# Fitting an antibody to a charged surface on a CRM domain

This site on a CRM domain-containing protein from Opitutae mixes glutamates, arginines and leucines on a largely helical surface. An antibody must accommodate both signs of charge and compensate polar groups for the water they lose on binding.

Target sequence: MNRASPGKVRKNLKSIAKTRPVDVKVGKRGITRALLLEVRKPLDKDGIVKVSLNAKKQIRIDQAKELEEELQAELISMIGKTASFARES

Starting antibody Fv: VH: EVQLVESGGGLVQPGGSLRLSCAASGFTISNSNMHWVRQAPGKGLEWVASIRPKRGKTSYADSVKGRFTISADTSKNTAYLQMNSLRAEDTAVYYCARTDARIGSIDSYRYFDYWGQGTLVTVSS VL: DIQMTQSPSSLSASVGDRVTITCRASQSTVLNYLAWYQQKPGKAPKLLIYSDDKLQSGVPSRFSGSRSGTDFTLTISSLQPEDFATYYCQQRNRGGIFTFGQGTKVELK

All structures and outcomes here are computed, and none is measured. Binder residues carry HC (heavy chain) or LC (light chain) and are numbered sequentially along each chain; unprefixed residues belong to the target. Each variant is built on the running best, initially the starting design.

## LC V30->D + LC R92->K

LC V30 rests against T32, while LC R92 forms salt bridges with E69 and E70. Prediction places this variant above the running best, so both mutations carry forward.

LC D30 keeps the T32 contact, pairs with R29 and hydrogen-bonds to the R33 backbone. LC K92 preserves both salt bridges. The aspartate plausibly suits its basic surroundings, though neither mutation is tested alone.

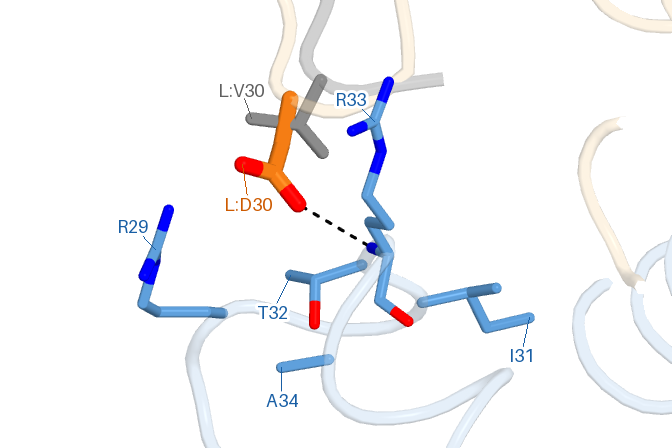
LC V30->D near R29, T32 and R33, with the old side chain gray, the new one orange and target residues blue. Dashes in these pictures mark polar contacts in a single prediction; a bond that most other predictions lack is treated as absent in the text.

## HC K54->R + HC I106->N

HC K54 grazes E88 and S89; HC I106 lies against R33, L36, L37 and R40. The pair leaves the predicted hold about as it was and is not kept.

HC R54 bonds to the E88 backbone, while HC N106 gives up most of the packing. Gains and losses may cancel.

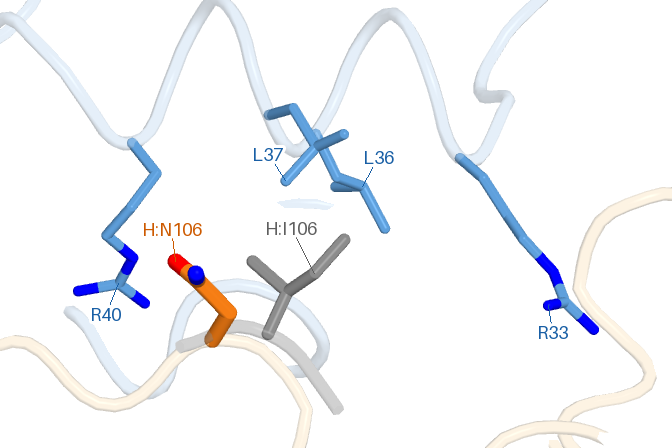
HC I106->N beside R33, L36, L37 and R40.

## HC R52->D + LC R94->Y

HC R52 leans on Q72 and pairs with E88; LC R94 pairs with E66. This variant is dropped, as it is predicted to bind worse.

HC D52 finds no lasting partner, and LC Y94 touches K65 and E66 without a charge to offer. Losing salt bridges at both positions is the likely cost.

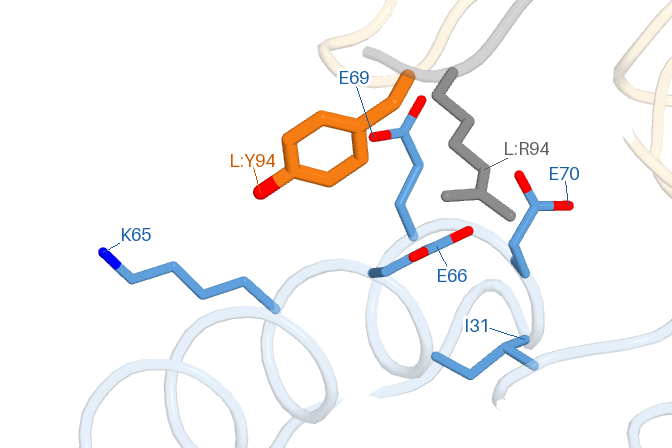
LC R94->Y near K65, E66 and E69.

## HC R52->T + HC D107->W

HC R52 engages Q72 and E88, whereas HC D107 only brushes R33. Predicted affinity declines from the running best.

HC W107 settles against L37, but HC T52 scarcely reaches Q72. The added hydrophobic contact may not repay the lost E88 salt bridge.

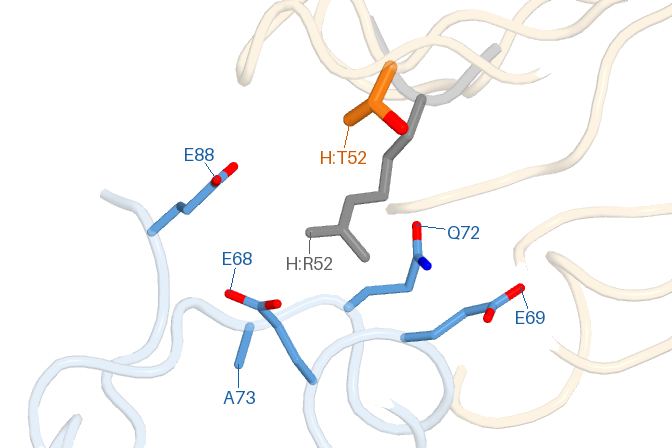
HC R52->T near Q72 and E88.

## LC L31->A + LC R94->K

LC L31 contacts T32 and R33, and LC R94 pairs with E66. The change is modelled as roughly binding-neutral, so the running best stands.

LC K94 retains the salt bridge, while LC A31 makes only glancing contact. This suggests that the leucine's bulk matters little here.

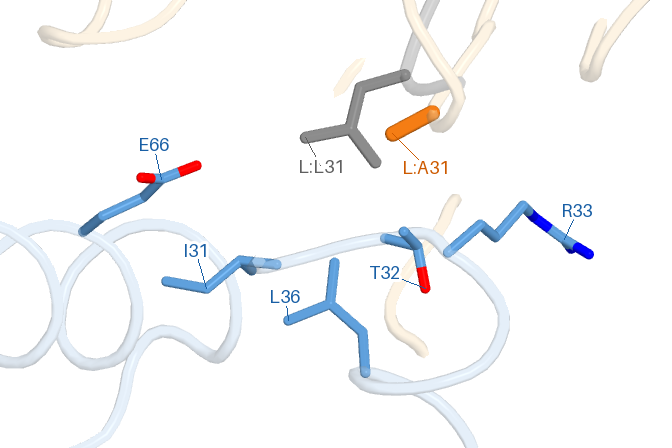
LC L31->A beside T32 and R33.

## HC R52->K + HC G104->E + HC Y109->G

HC R52 pairs with E88, and the HC G104 backbone bonds to D44. HC Y109 bonds to the E70 backbone and lies across E70, L71 and Q72. The computed result is weaker binding.

HC K52 engages E69 and Q72 but not E88, HC E104 brings a negative charge close to D44, and HC G109 loses the ring's contacts. Any of these could contribute.

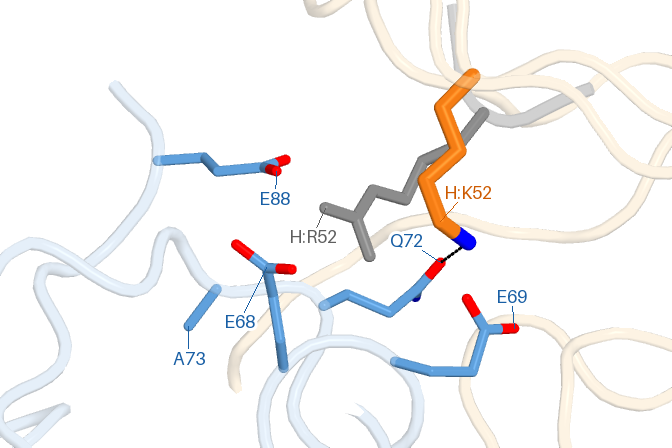
HC R52->K near E69, Q72 and E88.

## HC I106->R + HC Y109->D + LC Y33->T

HC I106 sits on the helix bearing L36 and R40, HC Y109 covers E70 through Q72, and LC Y33 touches and hydrogen-bonds to R33. Prediction puts this variant far below the running best.

No reliable bound arrangement emerges, so new contacts are unknown. Possible causes include losing both aromatic rings and placing like charges near R40 and E70.

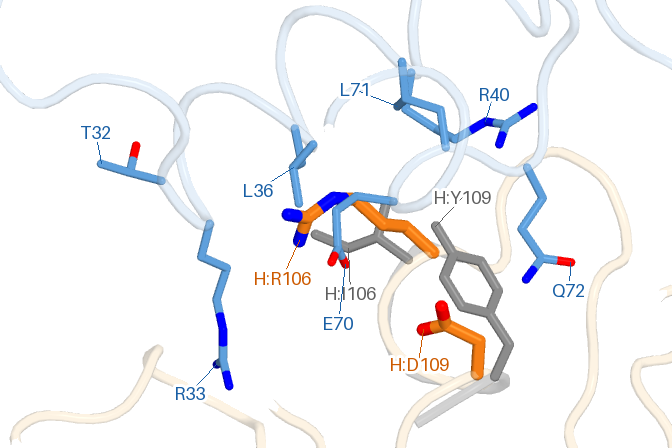
HC I106->R + HC Y109->D laid onto the earlier design's pose, near R33, R40 and E70.

## HC I106->N + LC G96->Y

HC I106 contacts R33, L36, L37 and R40; LC G96 bonds to E69 through its backbone. The pair leaves the predicted hold tighter and becomes the running best.

HC N106 nestles against L36 and R40, hydrogen-bonding to R40 and the L36 backbone, and the HC S105 backbone also bonds to R40. LC Y96 keeps its backbone bond and adds packing against E69. Since the same asparagine brought no gain alongside HC K54->R, the tyrosine or the combination may be responsible.

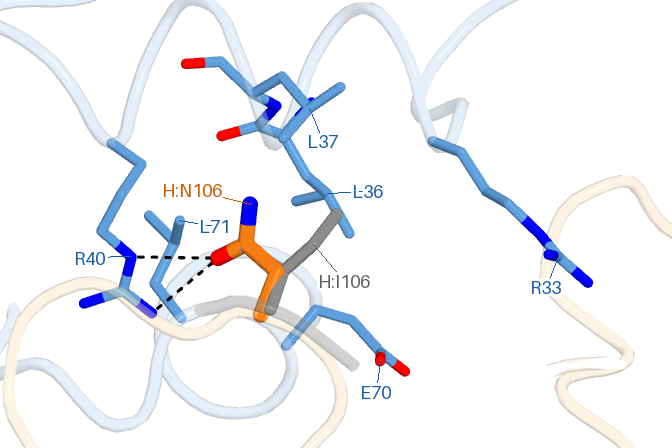
HC I106->N near L36, L37 and R40.

## HC R110->L + LC Y96->F

HC R110 grips E70 by a salt bridge and a hydrogen bond to its backbone; LC Y96 lies against E69. This variant is discarded, with far worse predicted binding.

HC L110 has no stable contact, and LC F96 retains only the backbone bond. Losing the grip on E70 is probably the larger cost, since a leucine side chain can replace neither interaction.

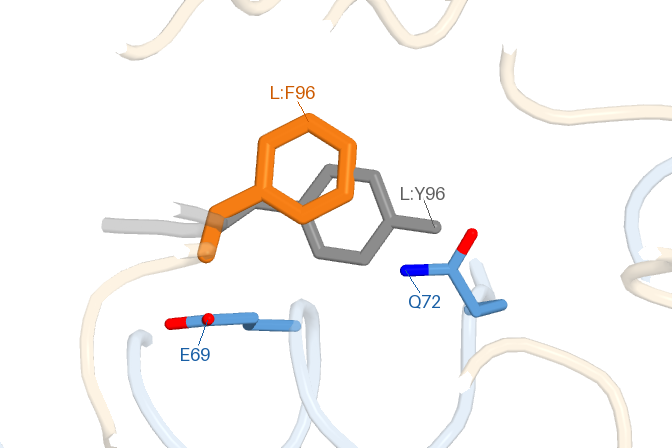
LC Y96->F beside E69 and Q72.

## HC K54->R + HC I103->S + LC N93->F

HC K54 skims E88 and S89, HC I103 rests on D44 and R87, and LC N93 hardly reaches E69. Predicted affinity shows no clear departure from the running best, which stays.

HC R54 bonds to the E88 backbone and touches S89, HC S103 keeps only R87, and LC F93 remains peripheral. These small changes may offset one another.

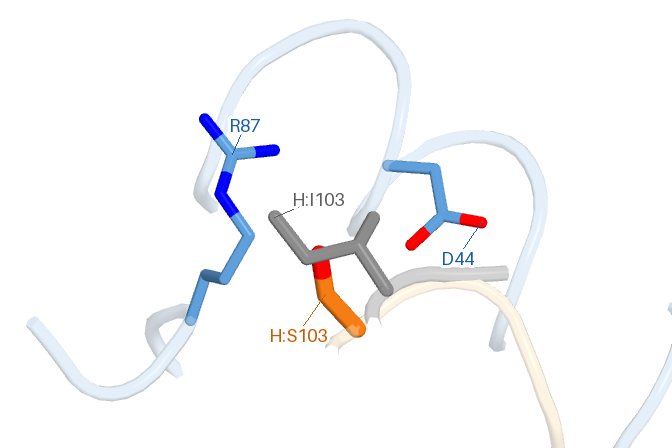
HC I103->S beside D44 and R87.

## HC K54->R + HC S105->R

HC K54 is at the fringe of E88 and S89, while the HC S105 backbone bonds to R40. The pair is a predicted loss for binding.

HC R54 bonds to the S89 backbone, but HC R105 disengages. HC N106 also loses L36, and HC R110 its bond to the E70 backbone. An arginine near R40 may unsettle the loop in this design.

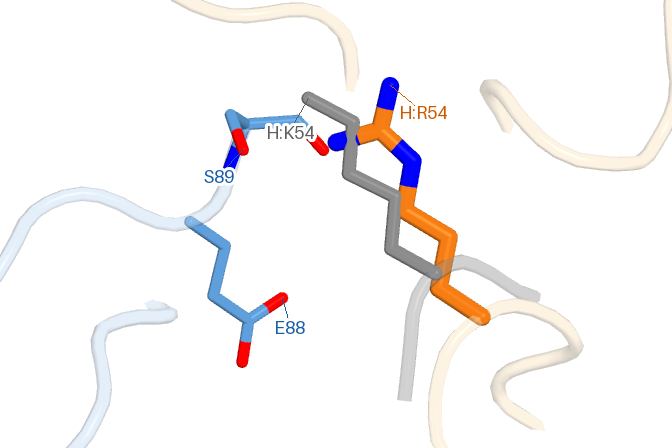
HC K54->R beside E88 and S89.

## LC Y33->A + LC R94->K

LC Y33 lies against R33, and LC R94 against E66. Computed binding is much weaker.

LC K94 keeps its contact, but LC A33 barely reaches R33, and HC N106 loses its packing against L36 and R40. Because LC R94->K was tolerated earlier, the missing ring is the likelier cause; it may also support the heavy-chain loop.

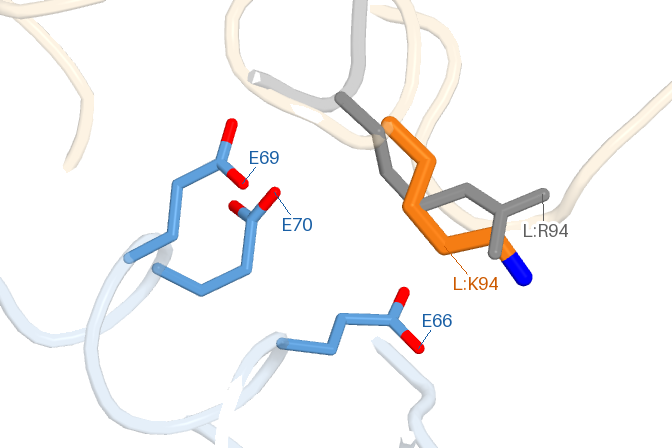
LC R94->K near E66, E69 and E70.

## HC K54->R + HC R55->K + HC I103->S

HC K54 grazes E88 and S89, HC R55 pairs with E68 and E88 and touches E74, and HC I103 contacts D44 and R87. Prediction places the variant above the running best, and all three mutations carry forward.

HC R54 lies along E88 and S89, bonding to the E88 backbone. HC K55 forms a salt bridge with E74, while HC S103 makes no steady contact. The other two mutations gave no gain with LC N93->F, which points tentatively to the lysine.

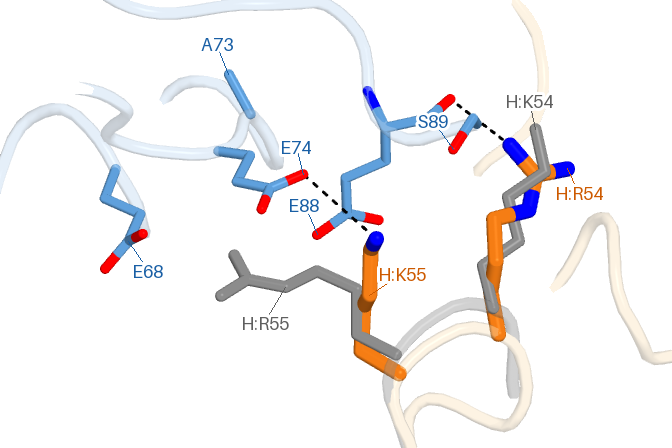
HC R55->K + HC K54->R near E68, E74, E88 and S89.

## HC K55->R + HC S105->R

HC K55 pairs with E74, and the HC S105 backbone bonds to R40. These mutations leave the predicted hold about the same and are not adopted.

HC R55 returns to E68, and HC R105 only brushes R40. Lysine is thus not clearly superior at HC 55, nor arginine always harmful at HC 105. The contacts do not explain this dependence on context.

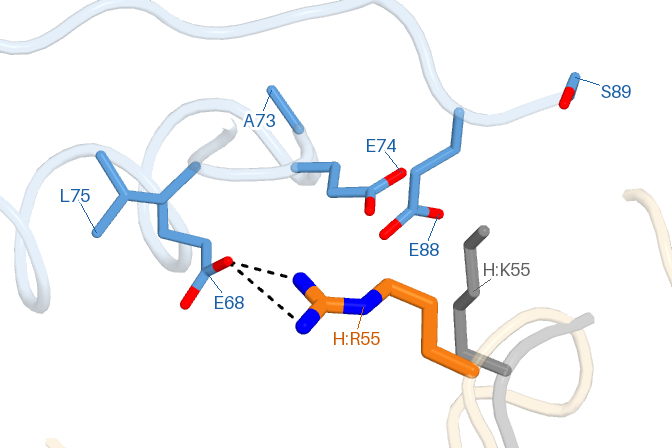
HC K55->R near E68, E74 and E88.

## HC R110->P + LC N32->V

HC R110 holds both the side chain and backbone of E70; LC N32 scarcely meets R33. This variant is dropped, being predicted to bind far worse.

Its placement on the target is too uncertain to assign contacts. Proline removes the charge and may also distort the loop.

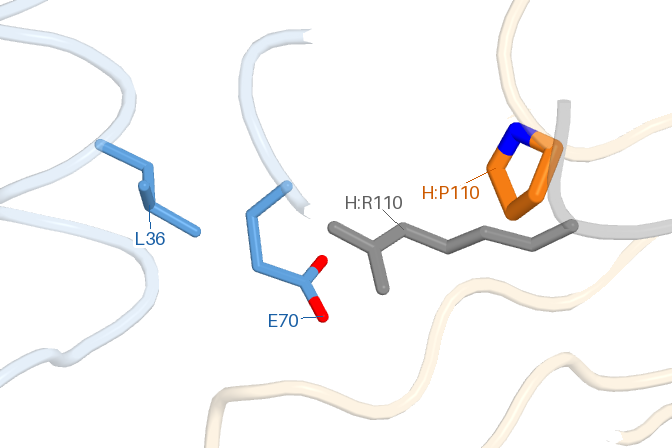
HC R110->P with L36 and E70.

## HC R110->A + LC L31->F

HC R110 pairs with E70, and LC L31 touches T32, R33 and E70. Predicted affinity declines steeply from the running best.

LC F31 spreads over I31, T32, L36 and E70, but HC A110 has no lasting contact, and HC K55 loses E74. As with leucine and proline at HC 110, the missing arginine is the likeliest cause.

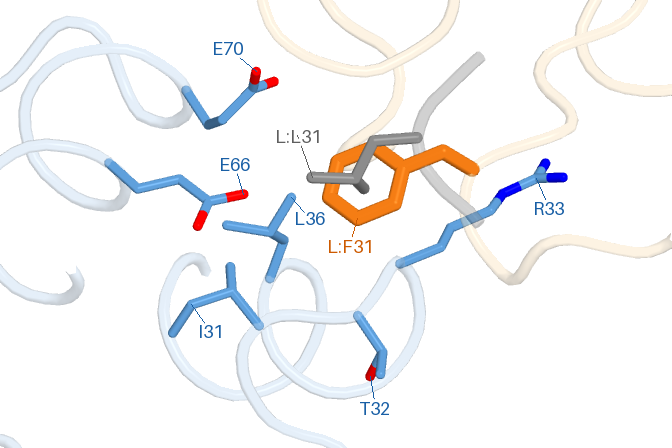
LC L31->F near I31, T32, L36 and E70.

## The resulting design

The overall best carries HC K54->R + HC R55->K + HC I103->S + HC I106->N + LC V30->D + LC R92->K + LC G96->Y. It is predicted to bind far better than the start, with moderate confidence in the modelled interface.

Final sequence: VH: EVQLVESGGGLVQPGGSLRLSCAASGFTISNSNMHWVRQAPGKGLEWVASIRPRKGKTSYADSVKGRFTISADTSKNTAYLQMNSLRAEDTAVYYCARTDARSGSNDSYRYFDYWGQGTLVTVSS VL: DIQMTQSPSSLSASVGDRVTITCRASQSTDLNYLAWYQQKPGKAPKLLIYSDDKLQSGVPSRFSGSRSGTDFTLTISSLQPEDFATYYCQQKNRGYIFTFGQGTKVELK

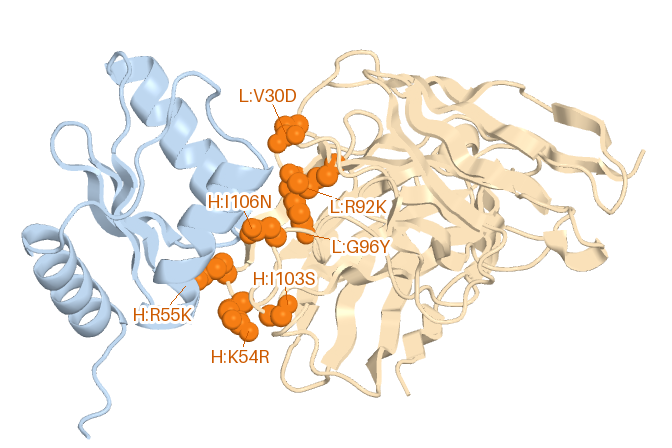
The whole final complex, with the target pale blue, the binder pale orange and side chains that differ from the start as orange spheres.

## What this target wants from a binder

The predictions favor arginine at HC 110 for E70 and at HC 52 for Q72 and E88, with tyrosines at HC 109 over E70 and Q72 and at LC 33 against R33. Every variant replacing one of these is predicted to bind worse, although each also carries other mutations.

Around that core, they favor positive side chains toward the glutamates at HC 54, HC 55, LC 92 and LC 94, with no firm rule between lysine and arginine. The favored combinations also place hydrogen-bonding residues by the basic helix, aspartate at LC 30 and asparagine at HC 106, and tyrosine at LC 96 near E69. Smaller side chains appear tolerated at LC 31 and HC 103.

The predictions argue against removing the core tyrosines, adding acids beside D44 or E70, or giving up the core salt bridges for hydrophobic contact elsewhere.